Designing a minibinder for a phage tail assembly protein

A helical surface that mixes greasy side chains with charged ones poses a double problem: a binder must cover the nonpolar patches while giving polar groups a partner or access to water. Here that surface belongs to a phage tail assembly protein from Alphaproteobacteria, and an 80-residue minibinder meets it mainly with its first and third helices. All structures and outcomes are computational predictions, not laboratory measurements.

Target sequence: MSDAAKQKTVSLSVPVTFEGREITEIRITKPKVKDLKRMNAALDGITDRLDQGIVMASALTGYPVEMIEDLDTDDFTALSEVIADFFPKGTASPPGDRSLPKPPTG

Starting design: DDDIIENEEELEEIMKLLERIYRIYQEIASDPEFVKNLKKVKNGESVDDKTKKKVIIQAAQFKALWRIYQYIKELVKKRQ

This is the structural model for those sequences.
């Protein structure tokens, strides 16, 4: 129950100006199927890891890539952590799918 | 309602996304430089600021990819 929230927010340490507005926080809500379809299309052909993360964050927040690219790197890191914690952990570490590599030790 | 895959076309698109996320996850997990530098950061070993920031971003991304993968996999499972 504690992690059943439908939205989370990230307060920006460095506000971003977008379309004449000052953005001081970013909200993440439970993605709809259409957001996932948009994410899939946007990831096509992208091989750079940072760009992949920016595209995924754009799809999950509803802000365009141009705005996400303007984030301070510490704020982008915070956004990525909130995205990760927004979704349930699941029942185990990577499932027993034999094709999934083990995450690095941490 | 908004967690429901409504048709076979959507299912195919979401399954493609699941495969893409898995590949990105594998690429990060198999990068020896990422693994080495993450270990240094976790052990408190000296790492320059640029490398530390890059590793922290990649680690956050890596965790997020796994969580999103599990979410989408469950969404697909509900359709089937």
């Amino acid at each position: 129950m504690s992690d059943a929230a439908k939205q989370k927010t990230v307060s920006l340490s460095v506000p971003v100006t977008f379309e004449g507005r000052e953005i001081t926080e970013i909200r993440i809500t439970k993605p709809k199927v259409k957001d996932l379809k948009r994410m899939n299309a946007a990831l096509d052909g992208i091989t750079d890891r940072l760009d992949q993360g920016i595209v995924m964050a754009s799809a999950l927040t509803g802000y365009p890539v141009e705005m996400i690219e303007d984030l301070d790197t510490d704020d982008f890191t915070a956004l990525s952590e909130v995205i990760a914690d927004f979704f349930p952990k699941g029942t185990a570490s990577p499932p027993g799918d034999r094709s999934l590599p083990k995450p690095p030790t941490g | 309602d908004d967690d429901i895959i409504e048709n076979e076309e959507e299912l195919e698109e979401i399954m493609k996304l699941l495969e893409r996320i898995y590949r990105i996850y594998q690429e990060i997990a198999s990068d020896p430089e990422f693994v080495k530098n993450l270990k240094k950061v976790k052990n408190g070993e000296s790492v320059d600021d640029k490398t530390k920031k890059k590793v922290i971003i990649q680690a956050a991304q890596f965790k997020a990819l796994w969580r999103i993968y599990q979410y989408i996999k469950e969404l697909v499972k509900k359709r089937q």

Mutations are always in the binder, and each variant is built on, and compared with, the best design so far.

The first variant is Glu13→Tyr + Arg67→Leu. Glu13, in helix 1, contacts target Lys37 and Asn40. Arg67, in helix 3, pairs with target Asp85 and hydrogen-bonds to the target backbone at Ala84 and Phe87. Predicted binding moves sharply downward. No reliable bound arrangement emerges, so contacts cannot show which mutation is responsible.

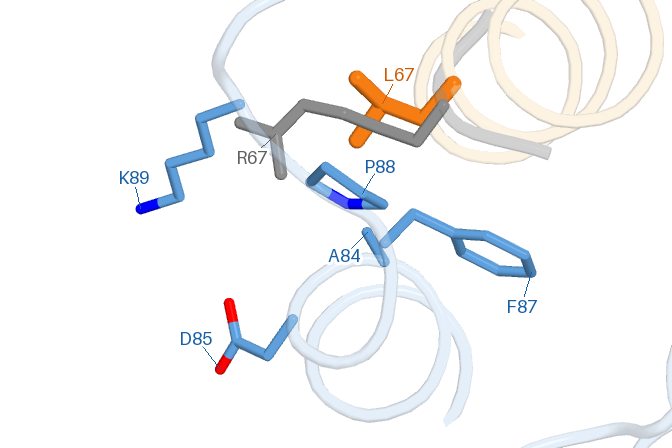
Arg67→Leu near target Ala84, Asp85 and Phe87, with the old side chain gray, the new one orange and target residues blue. Dashes in these pictures mark polar contacts in a single prediction; some don't hold up in repeat predictions, and the text doesn't count them.

Glu27→Phe + Ile28→Glu + Gln61→Asp changes three residues that touch target Arg49. It leaves a weaker predicted binder. Both new carboxylates form salt bridges with that arginine, but Phe27 finds no steady partner, and nonpolar contacts with target Val33 and Met56 are lost elsewhere. The added ion pairs may not repay those losses.

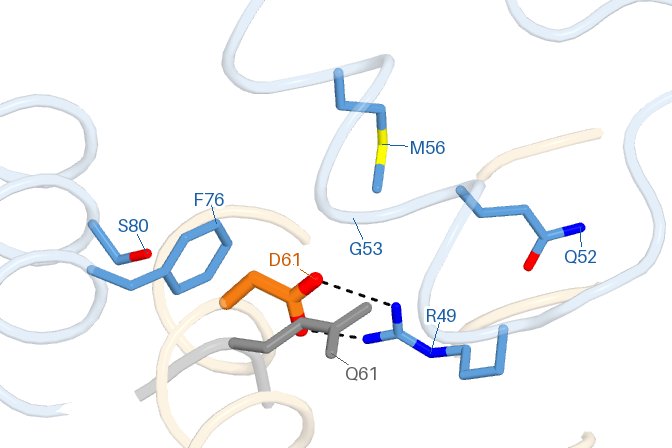
Gln61→Asp among target Arg49, Gly53 and Phe76.

Ile24→Met + Ile28→Met alters helix 1 where it rests against target Gln52 and Arg49, respectively. Computed affinity stands above that of the starting design, and both mutations are kept. The methionines preserve those contacts, and Met24 also reaches target Leu43. A longer, unbranched side chain probably follows this surface more easily.

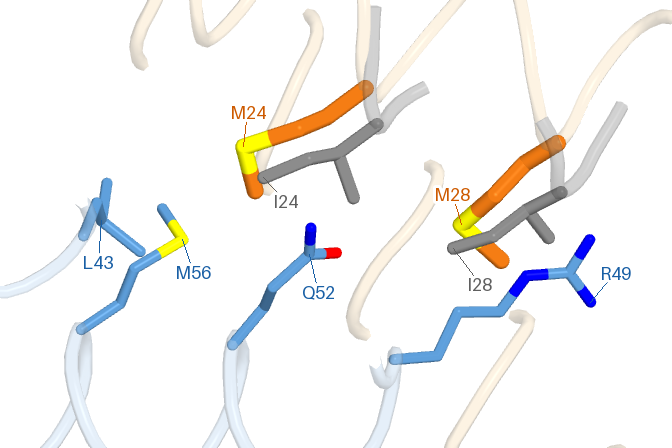
Ile24→Met + Ile28→Met beside target Leu43, Arg49 and Gln52.

In Glu27→Gln + Gln61→Asp + Trp66→Leu, the original residues engage the charge of target Arg49, its backbone, and the target loop from Ser93 to Pro95, respectively. The modelled grip is much looser. Gln27 only grazes the arginine, Asp61 turns to target Phe76 and Ser80, and Leu66 meets target Ala92 and Ser93. Releasing the arginine at two points plausibly contributes.

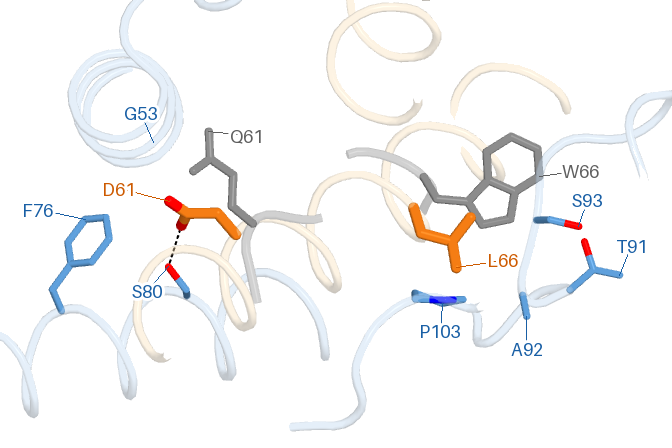
Trp66→Leu + Gln61→Asp with target Phe76, Ser80, Ala92 and Ser93.

Next comes Ile14→Met + Lys53→Arg + Ile56→Leu. Ile14 lies against target Val33 and Leu36, while in helix 3 Lys53 pairs with target Asp74 and Ile56 skims target Thr77 and Glu81. With these mutations the design is predicted to bind more tightly, and all three carry forward. Met14 spans target Leu36 and Lys37, and binder Glu13 gains a salt bridge to that lysine. Arg53 and Leu56 behave much like their predecessors, though no mutation can be credited separately.

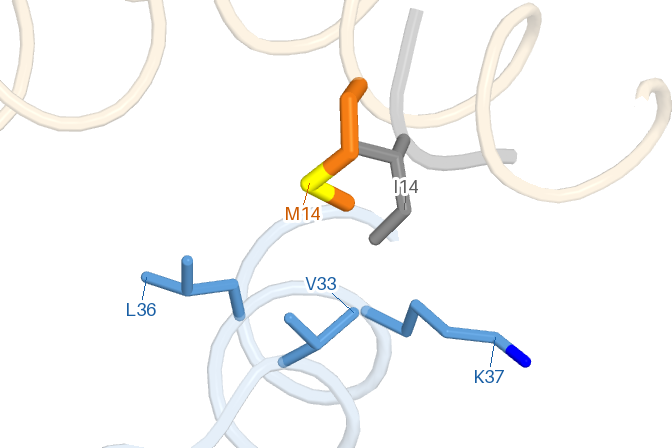
Ile14→Met beside target Val33, Leu36 and Lys37.

Gln26→Met + Arg53→Lys + Trp66→Ala changes a glutamine brushing target Leu100, the partner of target Asp74, and a ring lying along the target's proline-rich loop. Per the model, affinity is probably about unchanged, and the variant is set aside. Lys53 keeps the salt bridge, Met26 meets target Pro101, and Ala66 nearly lets go of the loop. The tryptophan's contacts are either worth little or compensated.

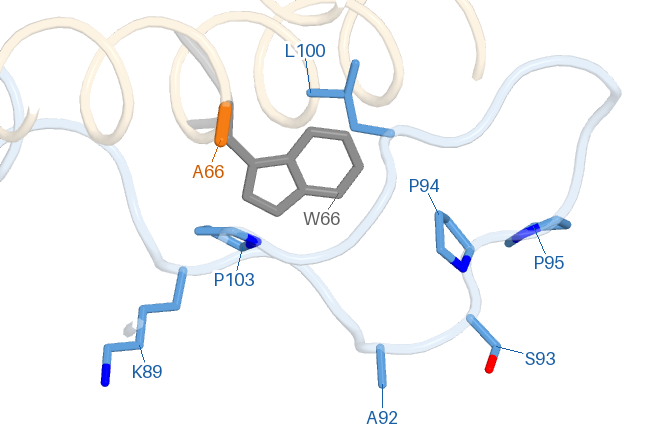
Trp66→Ala near target Ser93, Pro94, Pro95 and Pro103.

Glu27→Val + Asp31→Thr removes two carboxylates, around the end of helix 1, that pair with target Arg49. The predicted direction for binding is downward. Thr31 hydrogen-bonds to the arginine, while Val27 hardly reaches it. A neutral hydroxyl seems a poor substitute for complementary charge.

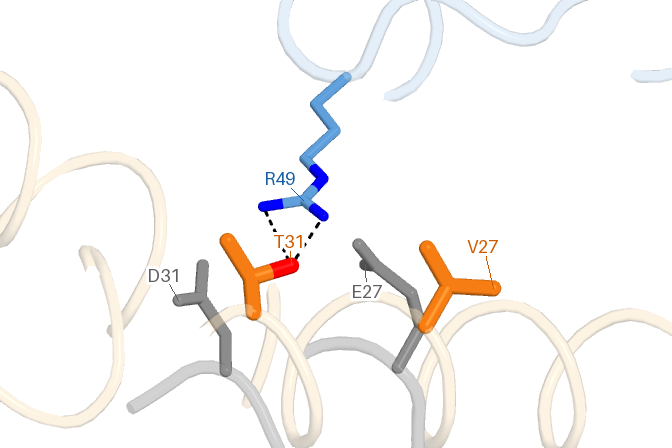
Glu27→Val + Asp31→Thr around target Arg49.

Consider Glu13→Ser + Ile57→Ala + Tyr71→His. Glu13 pairs with target Lys37, Ile57 touches target Thr73 and Phe76, and Tyr71 touches target Leu36, Phe87 and Pro88. The result is a stronger predicted binder, which becomes the best design so far. The binder shifts: Ser13 hydrogen-bonds to target Asn40, Ala57 makes a backbone hydrogen bond with target Thr77, and His71 stays against target Phe87. Together, the smaller side chains may let the helices settle more comfortably.

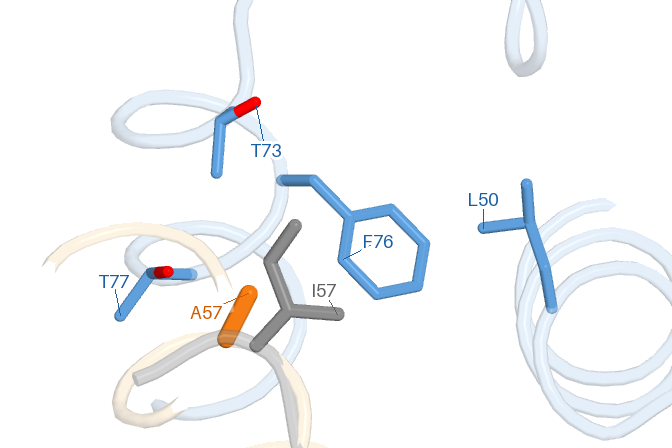
Ile57→Ala near target Thr73, Phe76 and Thr77.

Ser13→Met + Met14→Ile + Asp31→Glu replaces, in order, partners of target Asn40, of Leu36 and Lys37, and of Arg49. Expected affinity stands far below that of the best design so far. Glu31 keeps its salt bridge, but Met13 trades the hydrogen bond for packing and Ile14 retains only target Leu36. Binder Leu17 also loses its backbone hydrogen bond with target Asn40, suggesting a poorer seat for helix 1.

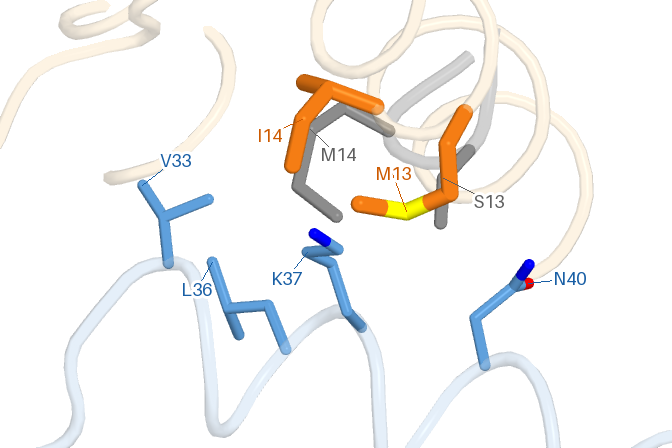
Ser13→Met + Met14→Ile beside target Leu36, Lys37 and Asn40.

In Asp3→Tyr + Glu10→Leu + Arg20→Lys, both acids touch target Val33, with Asp3 bonding to its backbone, while Arg20 engages target Asn40, Leu43 and Asp44. The computed grip is looser than before. Tyr3 and Leu10 still touch the valine, but the backbone bond is gone. Lys20 keeps the polar partners without arginine's packing, so charge alone may not suffice there.

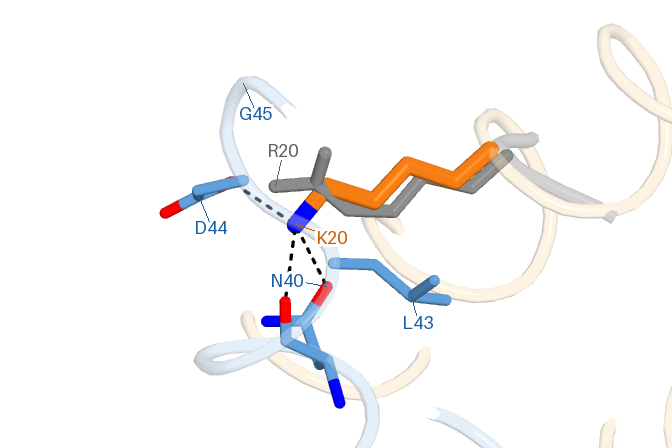
Arg20→Lys with target Asn40, Leu43 and Asp44.

Gln58→Leu + Arg67→Ala changes a helix 3 glutamine with no steady partner and the arginine bonded to the backbone of target Ala84 and Phe87. With both in place, the design is predicted to bind about as before, and neither is kept. Ala67 still touches those residues, and Leu58 meets target Arg49 and Leu50. New packing, or relief of repulsion from target Lys89, may offset the lost hydrogen bonds.

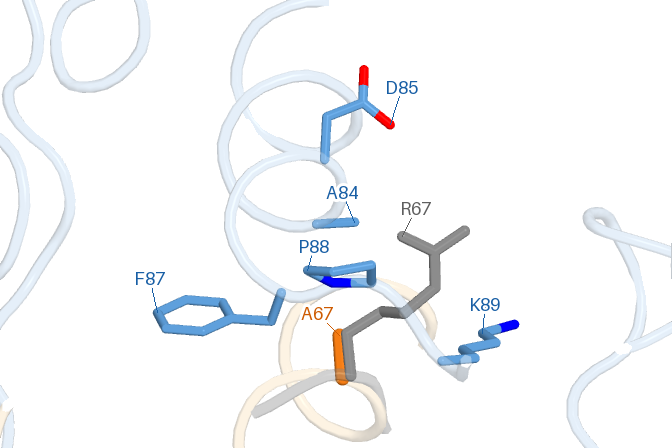
Arg67→Ala near target Ala84, Phe87 and Lys89.

In Gln61→Ile + Gln70→Asn, the first glutamine bonds to the backbone of target Arg49 and the second brushes target Gly90 and Ala92. The model suggests little change in affinity, so the best design so far stands. Ile61 nestles against target Leu50, Gly53 and Phe76, while Asn70 stays peripheral. Nonpolar contact can apparently replace the hydrogen bond.

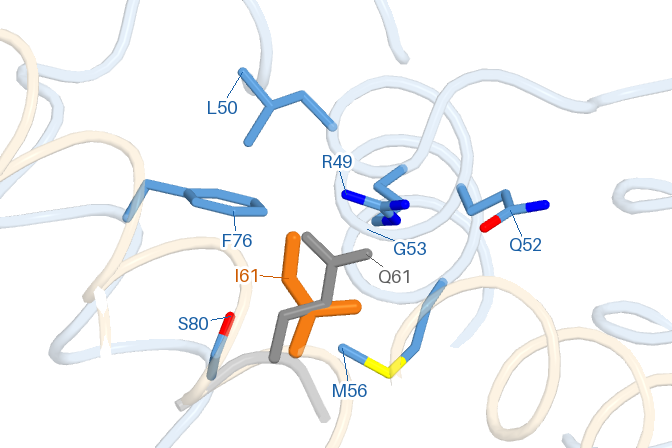
Gln61→Ile among target Arg49, Leu50, Gly53 and Phe76.

Glu27→Phe + Leu56→Gln + Leu75→Ala replaces a partner of target Arg49 and leucines that graze target Thr77 and Val33. Predicted binding goes down. Phe27 and Gln56 make only glancing contacts, Ala75 makes no steady one, and binder Asp3 leaves target Lys32 and Val33. The cost may be shared between both ends of helix 1.

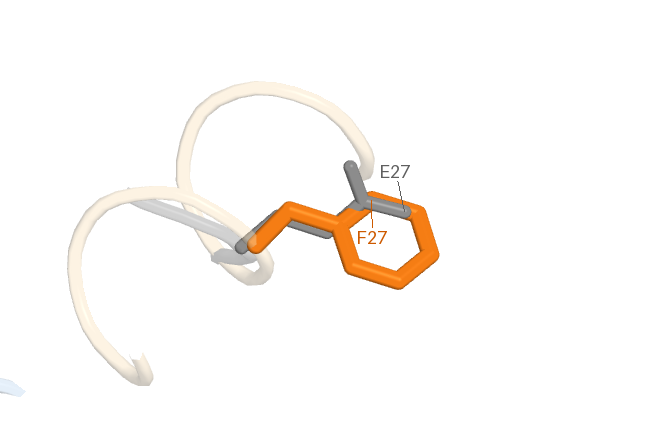
Glu27→Phe, with no target residue close enough to be drawn.

Ile5→Met + Ser13→Asp changes a loop residue skimming target Val33 and the serine bonded to target Asn40. It leaves the binder weaker in the prediction. Met5 settles against the valine and Asp13 makes a backbone hydrogen bond with the asparagine, but binder Leu17 loses its own. The aspartate may disturb the local fit.

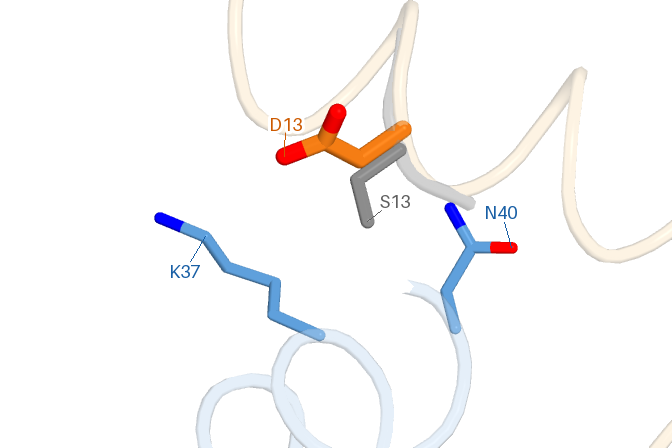
Ser13→Asp beside target Lys37 and Asn40.

In Val35→Glu + Ala64→Ile, the helix 2 valine has no steady target contact, whereas the helix 3 alanine sits against target Met56, Ile83 and Ala84. Modelled affinity falls far below that of the best design so far. Ile64 adds target Ser80, but binder Ser13 and Leu17 lose their hydrogen bonds with target Asn40. The extra bulk probably displaces the binder, although Glu35, still without a partner, could disturb its fold.

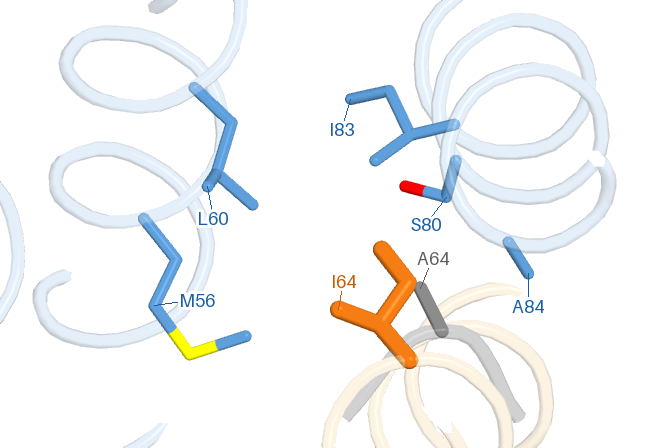
Ala64→Ile among target Met56, Ser80, Ile83 and Ala84.

In Lys42→Thr + Arg53→Leu + Ala60→Val, Lys42 has no steady partner, Arg53 now touches target Thr73, and Ala60 faces target Thr77 and Glu81. The predicted grip loosens. Neither Thr42 nor Leu53 holds the target, Val60 meets target Ser80 and Glu81, and binder Ala64 parts from target Met56. Crowding along helix 3 and the loss of the arginine are both plausible causes.

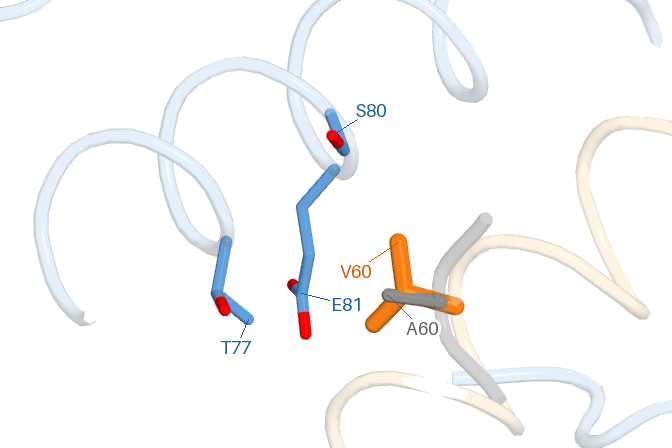
Ala60→Val near target Thr77, Ser80 and Glu81.

The best design overall carries Glu13→Ser + Ile14→Met + Ile24→Met + Ile28→Met + Lys53→Arg + Ile56→Leu + Ile57→Ala + Tyr71→His, and its predicted binding is far better than at the start.

Final design: DDDIIENEEELESMMKLLERIYRMYQEMASDPEFVKNLKKVKNGESVDDKTKRKVLAQAAQFKALWRIYQHIKELVKKRQ

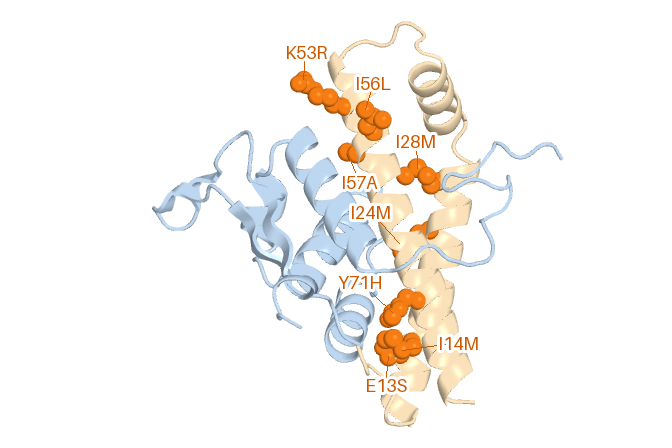
The final complex, with the target pale blue, the binder pale orange and side chains that differ from the start as orange spheres.

What does this target want? Because the mutations come in groups, each preference is an inference. Along binder helix 1, the predictions favor flexible methionines at 14, 24 and 28, with Ser13, Leu17 and Arg20 gathered around target Asn40. They also favor acids at binder positions 27 and 31, facing target Arg49. Along helix 3 they favor alanines at 57, 60 and 64, while binder Leu65, Ile68 and Ile72, never varied here, cover target Met56, Phe87 and Leu36. Binder Trp66 and Arg67 appear replaceable in some combinations despite their broad contacts. The predictions argue against bulk at binder positions 13, 60 and 64, against aspartate at 61, and against removing the negative charge at 27.